The target was trans-3-hydroxy-L-proline dehydratase (LhpH) from Colwellia psychrerythraea.

Target sequence: MTKNIAQAAVKFEQWQPKIEQESYLTINSLECHTGGEPLRIITSGFPVLKGNTILAKANDCKQNYDQLRRALMFEPRGHADMYGAIITDAERDDSHFGAVFIHNEGYSSMCGHAVIALTKTAVESGVVARTGDVTQVVIDVPCGQIYAMAYSHNNVVKHVSFQCVPSFVYAKDQQVEVDGIGMVQFDIAYGGAFYAYVQASSLGLSLVPEQQEKLIAYGRKIKQAIIPQFEINHPTTAELSFLYGVIFIDDSPNQDVHSRNVCIFADGELDRSPTGSGVSGRIALHHAKQQIVLNETITIESILASSFSVRAIETVCFAGFDAVIPEVTGDAYVCGKGQWFINAEDPLKYGFLLR

Starting nanobody, numbered sequentially along the chain: QVQLVESGGGLVQAGGSLRLSCAASEYEFTHYAMAWFRRAPGKEREFVAAITRQGGKTYYADSVKGRFTISRDHAKNTVSLQMNSLRPEDTAVYYCAIKYGWGMDSTPDQYFYWGQGTRVTVSA

Predicted structure:
């Protein structure tokens, strides 16, 4: 007895690489997003990375396995702006696990959207045993040790919070003439990267997906106009001494949130999330302007109406700056499980990008 | 950290047999080829045998063909070397090593993780 196409689908589903040919590497992943930013969590099949520290493991990956990063981040297994994390053993005795962050352009030392997704999935998979409605997860990353808190309801992690780097105002109430736009008012703040913060309504911009091309164009022009006129110096780390992007701010149509952020960063990339380092710099601005007090939480939306919440939990002096320690809270969702095949005989096995 | 632990070495008379075993740590090594190398006194490390990551192909140095058999157990993350018809020239420290990816290699430089070694002494 033969069924229609549904019976044939059973056999398609049963396809497996032929073990005796030994041409396939099989890599498994958990597929997530945080506020729309993707995270491919690599769980098995990837090489065990050498090194006593997470930074050393990242360097081992870069030196010895960068083609596998490309295979998983580029088409057809990944896509432009793809992001991933390789699970590792912890570097420190009091951490639960380690992670190496990978993406299309290489490796990152820290990534807030990834911390949120990793924390949620660590609790829900049982990597970290639940300790009630709130469970602490401690993750070693290339830049250090991250303390995150998973907030559960009915055994589902609903949101995750973590503490960010000391965040501070670099310059307030600046202006620049931008060709084709006019005079643009902005502030510069640091929350893990330097951003220029611009009120979108002052430029006739709306923070909606339909305006993404205009937002990118304006963000590029404003950044290009600021760079030659303002010297950006990170007080302790020279390689961070650059303007990373422009963040447009506006009111939200959602009355339950404070406002909306859209970050245009790097070479004209638009962040689908509210941007963790962006909201961190933003809370430093609001605190310095006496618009919020410590532990006052605000909720900021992305262009997709996904949200992060942020508060300043303490003040610190950071290299001569009056800084705050932000706590960012966000939601992640598991959207798939992946099983990826890399075939030795495939001339495109290490992927490609058409940009 | 990855740990490889060899066992089964010892003293044996010429013509005898030994079985070496190498246990990999609790990490998954599905995509690793596994190999045995040896170092005799005053000599450089030399290739003995390798088995591909799926176990479908085995390779042997000419000096041990027909006498040694490499095998692996994926469920236990172990590789074994059955050594028969041992000769005094087989006296060496035997090392287990693993290599990620396709194929196998007889050069030590391609292997990233090594055991501490187990000594085999074959008396005349």
């Amino acid at each position: 007895m033969t069924k229609n196409i549904a019976q044939a689908a059973v056999k398609f589903e049963q396809w497996q690489p032929k073990i005796e040919q030994e041409s396939y590497l099989t890599i498994n992943s958990l597929e997530c997003h945080t506020g729309g930013e993707p995270l491919r969590i690599i769980t098995s099949g990837f090489p065990v990375l050498k090194g006593n520290t997470i930074l050393a493991k990242a360097n081992d990956c870069k030196q010895n396995y960068d083609q596998l990063r490309r295979a998983l981040m580029f088409e057809p297994r990944g896509h432009a702006d793809m992001y991933g994390a390789i699970i590792t053993d912890a570097e420190r005795d009091d951490s639960h696990f380690g992670a190496v962050f990978i993406h299309n352009e290489g490796y990152s030392s820290m990534c807030g959207h990834a911390v949120i997704a990793l924390t949620k999935t660590a609790v829900e998979s049982g990597v970290v045993a639940r300790t009630g409605d709130v469970t602490q997860v401690v993750i070693d990353v290339p830049c250090g040790q991250i303390y995150a808190m998973a907030y559960s309801h009915n055994n589902v992690v609903k949101h995750v919070s973590f503490q960010c780097v000391p965040s501070f105002v670099y310059a307030k109430d600046q202006q620049v003439e931008v060709d084709g736009i006019g005079m643009v008012q902005f502030d510069i703040a640091y929350g893990g990267a330097f951003y220029a913060y611009v009120q979108a309504s002052s430029l006739g911009l709306s923070l909606v997906p339909e305006q993404q091309e205009k937002l990118i164009a304006y963000g590029r022009k404003i950044k290009q106009a600021i760079i030659p006129q303002f010297e950006i110096n990170h007080p302790t780390t020279a390689e961070l001494s650059f303007l990373y992007g422009v963040i447009f701010i506006d009111d939200s149509p959602n009355q339950d949130v404070h406002s909306r952020n859209v970050c245009i960063f790097a070479d004209g990339e638009l962040d689908r999330s509210p941007t963790g380092s962006g909201v961190s710099g933003r809370i430093a601005l609001h605190h310095a302007k006496q618009q919020i007090v410590l532990n006052e939480t605000i909720t900021i939306e992305s262009i997709l109406a996904s949200s992060f919440s942020v508060r300043a939990i303490e003040t610190v002096c950071f290299a001569g700056f009056d800084a705050v320690i932000p706590e960012v809270t966000g939601d992640a969702y598991v959207c798939g499980k992946g099983q990826w095949f890399i075939n030795a005989e495939d001339p495109l096995k290490y992927g490609f990008l058409l940009r | 950290q990855v740990q490889l632990v060899e066992s089964g070495g010892g003293l044996v008379q010429a013509g005898g047999s030994l079985r070496l075993s190498c246990a990999a740590s609790e990490y998954e090594f599905t995509h690793y080829a596994m190999a045995w190398f040896r170092r005799a006194p005053g000599k450089e490390r030399e290739f003995v045998a390798a088995i591909t990551r799926q176990g479908g192909k085995t390779y042997y140095a000419d000096s041990v063909k027909g006498r040694f058999t490499i095998s692996r157990d994926h469920a236990k993350n172990t590789v074994s070397l059955q050594m028969n018809s041992l000769r005094p020239e087989d006296t060496a420290v035997y090392y287990c090593a693993i290599k990620y990816g396709w194929g196998m290699d007889s050069t030590p430089d391609q292997y990233f993780y090594w055991g501490q070694g187990t000594r085999v002494t074959v008396s005349a």

All the structures and binding effects described here were predicted by computation, and none was measured.

The first step, Thr52→Tyr in the nanobody's CDR2 loop, severely impaired predicted binding. The threonine had formed a hydrogen bond with Glu22, in a loop of the target. With tyrosine, the nanobody could not be placed reliably, so there were no trustworthy new contacts to compare. The large ring may not have fitted so close to the glutamate. The starting design was kept.

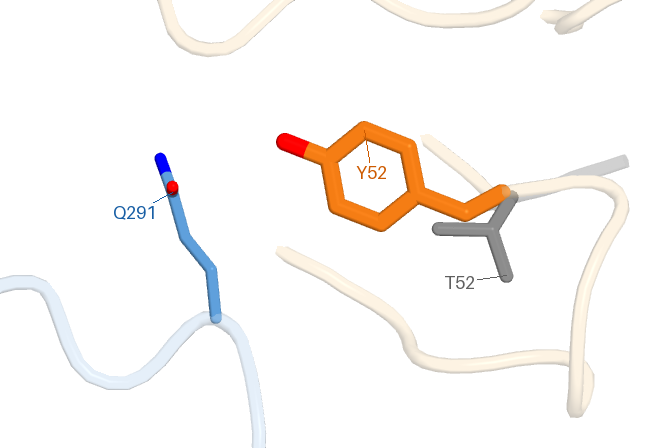
Thr52→Tyr and target Gln291, with the old binder laid onto the new pose, the old side chain in gray, the new one in orange and the target residue in blue. Only one of the repeated predictions is pictured each time, with dashes for its possible hydrogen bonds; the discussion ignores those that don't recur across predictions.

The Thr52→Asn variant showed far poorer predicted binding than the start and was dropped. Again, no dependable bound structure emerged. Asparagine is polar and much smaller than tyrosine, which suggested that bonding to target Glu22 depended on geometry as well as size.

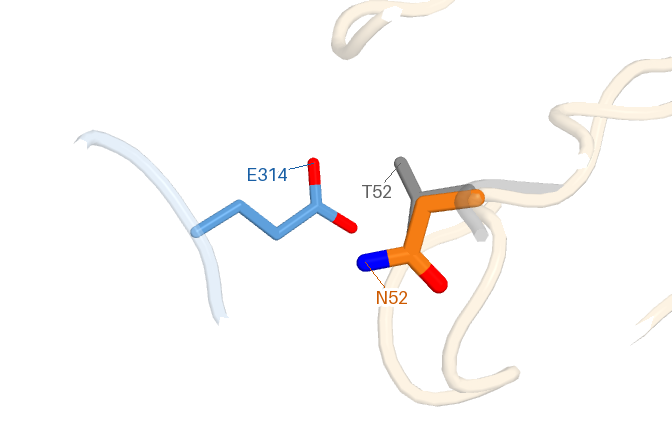
Thr52→Asn and target Glu314, with the old binder laid onto the new pose.

The consequence of Thr52→Ser was slightly stronger computed binding, and this became the best design so far. Serine preserved the hydrogen bond to target Glu22, and the backbone of nanobody Gln54 gained one to the same residue. Serine carries its hydroxyl as close to the backbone as threonine does but lacks the methyl group, which perhaps let the loop settle around the glutamate.

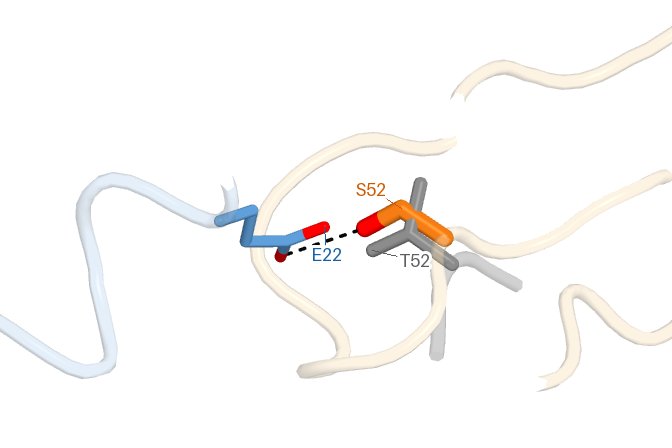
Thr52→Ser, shown with target Glu22.

With His31→Met, in CDR1, predicted binding worsened. The histidine had rested against target Leu25, Thr26 and Gly45 while hydrogen bonding to the backbone of Thr26, part of a strand. Methionine touched only Gly45, and a few contacts shifted elsewhere. Its largely nonpolar side chain was probably a poor partner for exposed backbone groups. Histidine stayed.

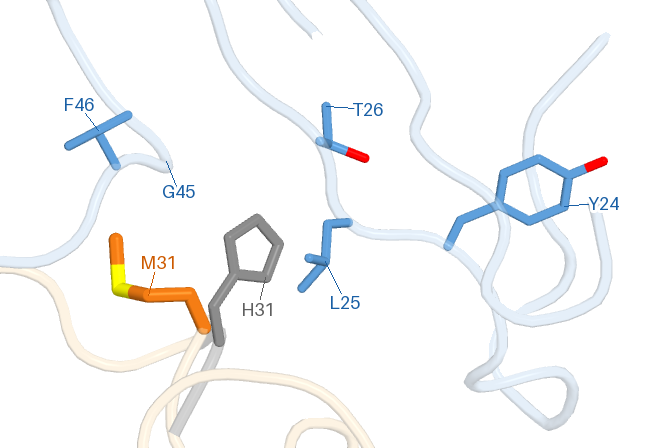
His31→Met, shown with target Tyr24, Leu25, Thr26, Gly45 and Phe46.

In terms of modelled binding, Phe112→Ser in CDR3 was an improvement over the best design so far, and it was carried forward. The phenylalanine had lain against target Lys50, Asn64 and the helix residue Tyr65. Serine gave up that packing and kept only the hydrogen bond from its own backbone to Lys50. The contacts did not explain the gain, though accommodating the ring may have cost more than its packing returned.

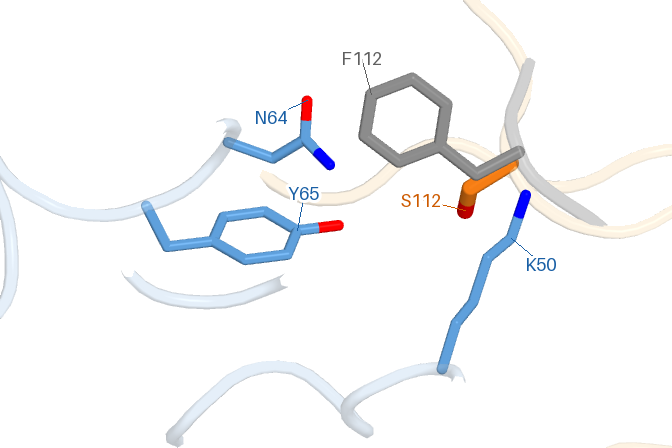
Phe112→Ser, shown with target Lys50, Asn64 and Tyr65.

Predicted binding was impaired by Gln54→His in CDR2, so glutamine was retained. Both residues touched target Ile19 and Glu22 and bonded to Glu22 through their backbone. The differences lay elsewhere: nanobody Tyr27 lost its hydrogen bond and packing with target Asp89, and nanobody Gly55 lost a backbone bond to Glu22. Those losses may have outweighed a new bond from nanobody Glu28 to the backbone of target Gly45.

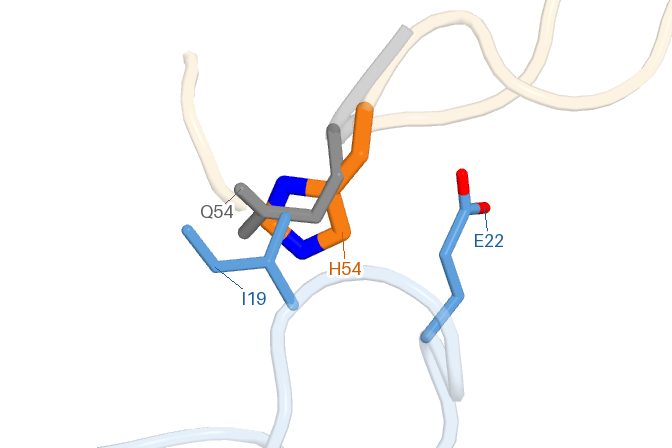
Gln54→His, shown with target Ile19 and Glu22.

The Glu28→Asn variant, altered in CDR1, showed essentially unchanged computed binding. The glutamate had only grazed target Ser44, and asparagine found no consistent partner. Elsewhere, the nanobody's Gln1 and Tyr113 gained hydrogen bonds while CDR2 lost some contact with target Ile19 and Glu22. Exchanging one loosely engaged side chain for another seemed to matter little, and the replacement was not adopted.

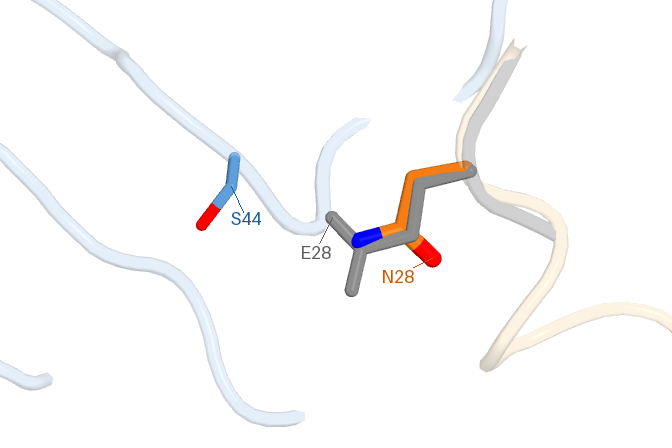
Glu28→Asn, shown with target Ser44.

Glu28→Asp resulted in slightly strengthened predicted binding and joined the best design so far. Where glutamate had brushed target Ser44, aspartate formed a hydrogen bond with the backbone of target Gly45. Since the similarly sized asparagine had not helped, the benefit probably came from combining a short side chain with a carboxylate, a good acceptor for a backbone NH.

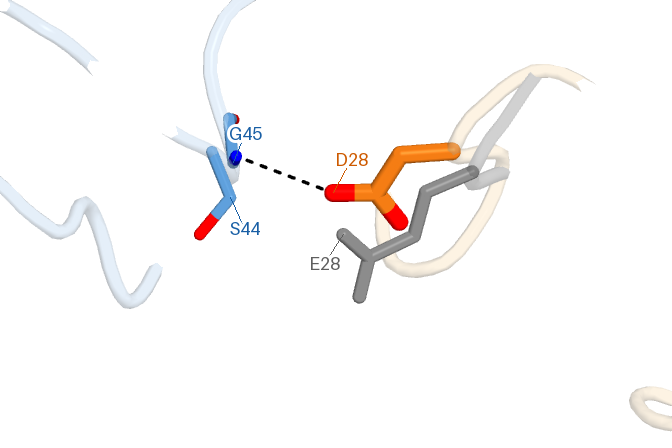
Glu28→Asp, shown with target Ser44 and Gly45.

With Gly55→His in CDR2 and Ser112→Glu in CDR3 made together, modelled binding held about level. Glycine had scarcely reached target Glu22, whereas histidine leaned on target Glu20 and Glu22 and bonded to the latter through its backbone. Glu112 kept the backbone bond to target Lys50 and added a hydrogen bond to target Tyr65. Among other shifts, however, nanobody Arg53 lost the bond from its backbone to Glu22, and Gln54 lost touch with target Ile19. The gains and losses may have cancelled, and neither replacement was kept.

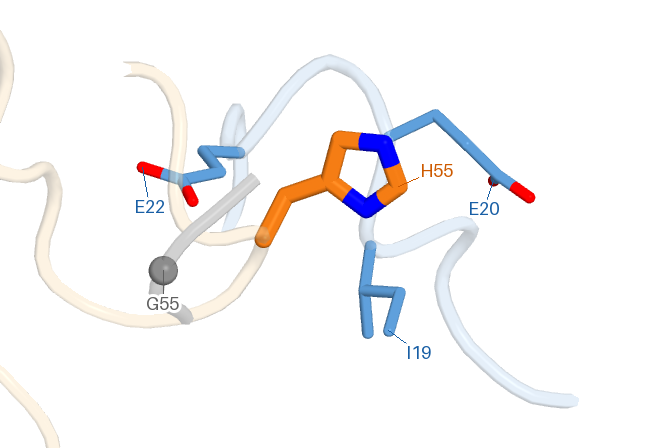
Gly55→His and target Ile19, Glu20 and Glu22, with the old binder laid onto the new pose.

For predicted binding, pairing His31→Gln in CDR1 with Arg53→Phe in CDR2 was neither a clear gain nor a clear loss. Glutamine maintained histidine's bond to the backbone of target Thr26 and added one to that of Gly45, although nanobody Asp28 lost its own bond there. Phenylalanine packed against target Glu22 and Leu25 but gave up arginine's hydrogen bonds with Glu22 and Tyr24. Either replacement could have masked an effect of the other, and both were set aside.

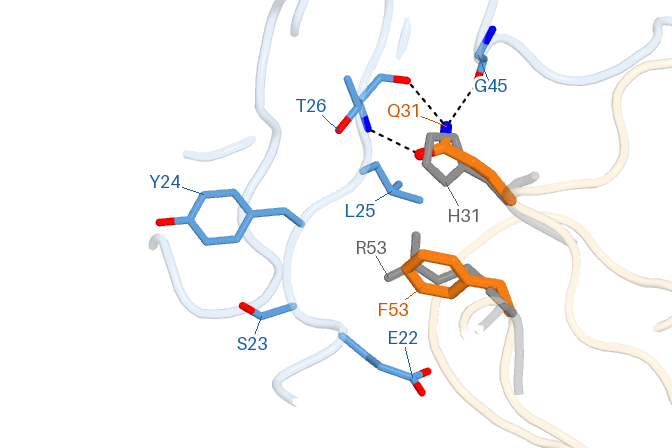
His31→Gln and Arg53→Phe, shown with target Glu22 through Thr26 and Gly45.

Under His31→Ser in CDR1 and Trp102→Asn in CDR3, computed binding was greatly impaired, and the pair was discarded. Histidine had engaged the target strand around Thr26. Tryptophan had covered a broad target patch of Ser23, Leu25, Ile342, Asn343, Ala344, Lys349 and Tyr350, and had bonded to the Ser23 backbone. The variant had no reliable binding orientation. Losing so much aromatic surface was a plausible cause, but neither replacement was tested alone.

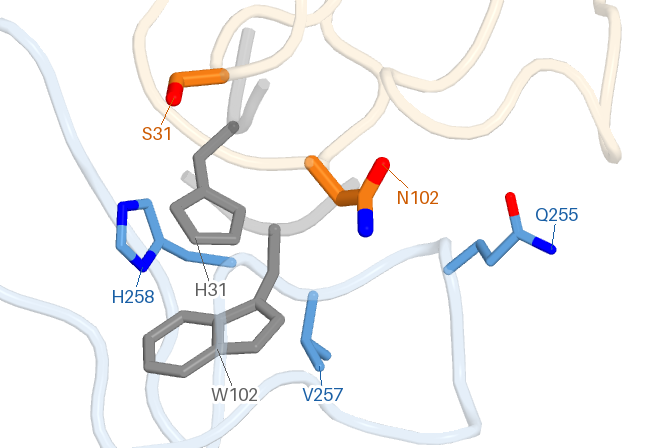
Trp102→Asn and His31→Ser, shown with target Gln255, Val257 and His258 and with the old binder laid onto the new pose.

The variant combining His31→Asn in CDR1 with Gln54→Thr in CDR2 showed better predicted binding and became the best design so far. Asparagine packed less widely than histidine, but it stayed against target Leu25 and bonded to the backbones of Thr26 and Gly45. Threonine gave up glutamine's contact with target Ile19 and bonded to Glu22 through its side chain instead of its backbone. Nanobody Lys57 also came to rest on Glu22, while the backbone of Arg53 let go of it. Short polar groups seemed to suit both sites, though the gain could not be assigned to either one.

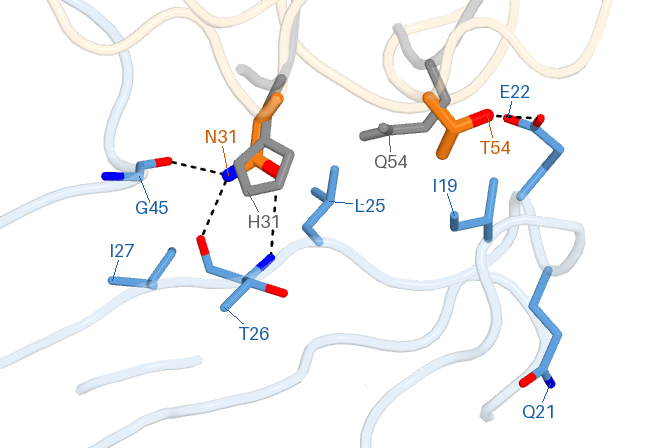
His31→Asn and Gln54→Thr, shown with target Ile19, Gln21, Glu22, Leu25, Thr26, Ile27 and Gly45.

The consequence of Thr54→Lys was weakened modelled binding, so threonine remained. Lysine reached target Ile19 and still touched Glu22, but it bonded to the glutamate only through its backbone, as glutamine and histidine had. Nanobody Lys57 also lost its contact with Glu22. The added positive charge produced no salt bridge, suggesting that a well-placed hydroxyl was worth more here than an opposite charge on a long, flexible chain.

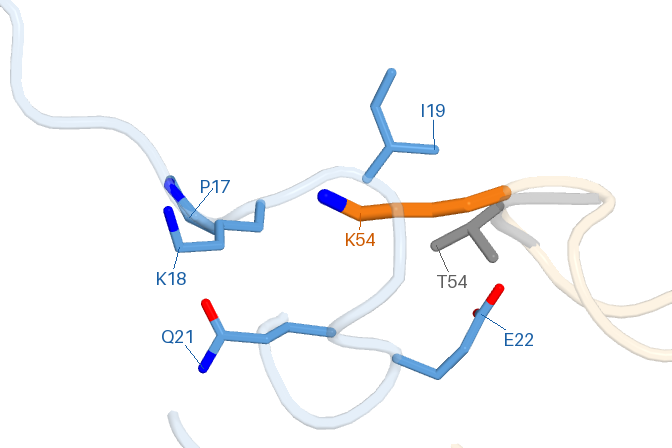
Thr54→Lys, shown with target Pro17, Lys18, Ile19, Gln21 and Glu22.

With Tyr27→Leu in CDR1 and Ser112→Asn in CDR3, predicted binding worsened sharply, and neither was carried forward. Leucine still touched target Val48 but lost tyrosine's packing and hydrogen bond with Asp89. Asn112 kept the backbone bond to target Lys50 and added a bond to Tyr65. Elsewhere, nanobody Asp28 lost its bond to target Gly45, and nanobody Arg53 and Tyr100 stopped packing against Glu22 and Tyr65, respectively. Removing tyrosine's reach and hydroxyl seemed the likelier cause, although a cost from asparagine could not be excluded.

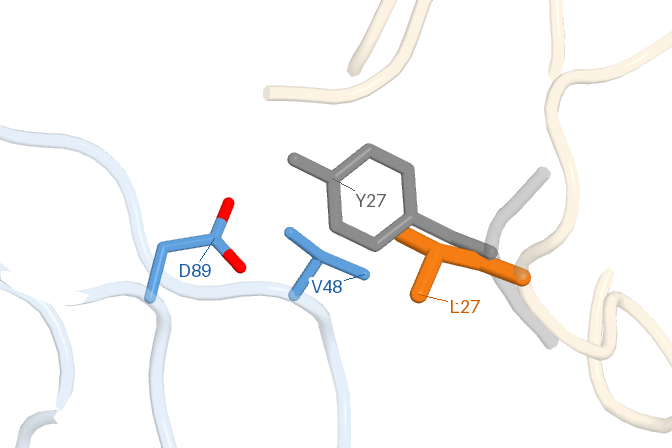
Tyr27→Leu, shown with target Val48 and Asp89.

The best design overall carried Glu28→Asp, His31→Asn, Thr52→Ser, Gln54→Thr and Phe112→Ser. It was predicted to bind far better than the start, with a confidently modelled interface.

Final sequence: QVQLVESGGGLVQAGGSLRLSCAASEYDFTNYAMAWFRRAPGKEREFVAAISRTGGKTYYADSVKGRFTISRDHAKNTVSLQMNSLRPEDTAVYYCAIKYGWGMDSTPDQYSYWGQGTRVTVSA

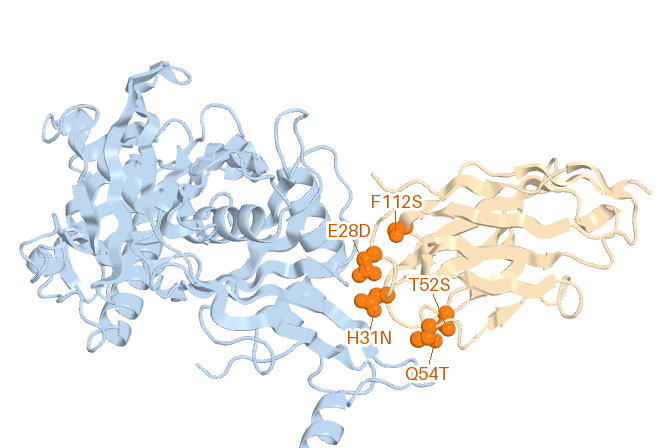
The whole final complex, with the target in pale blue, the nanobody in pale orange and the side chains that differ from the start as orange spheres.

Taken together, the predictions favored a binder that surrounded target Glu22 with short hydroxyl side chains, serine at position 52 and threonine at 54. In the final model, nanobody Arg53 added a salt bridge to that glutamate and Lys57 packed against it, although arginine had been replaceable in one paired step. The target's exposed backbone at Thr26 and Gly45 was best served by compact polar residues, aspartate at 28 and apparently asparagine at 31.

The nanobody's aromatic residues carried much of the remaining interface. Tyr27 spanned target Val48 and Asp89, and Trp102 covered the patch around target Leu25 and Ile342. Tyr100 lay against target Phe46, Pro47, Tyr65 and Leu68, while Tyr32 and Tyr113 bonded to the backbone of target Val48, though these three tyrosines were never varied. At position 112, whose backbone held target Lys50, a small serine was preferred to a phenylalanine ring.

The predictions argued against tyrosine or asparagine at binder position 52, methionine at 31, and histidine or lysine at 54. With less certainty, because the evidence came from paired replacements, they also argued against giving up the rings of Tyr27 and Trp102.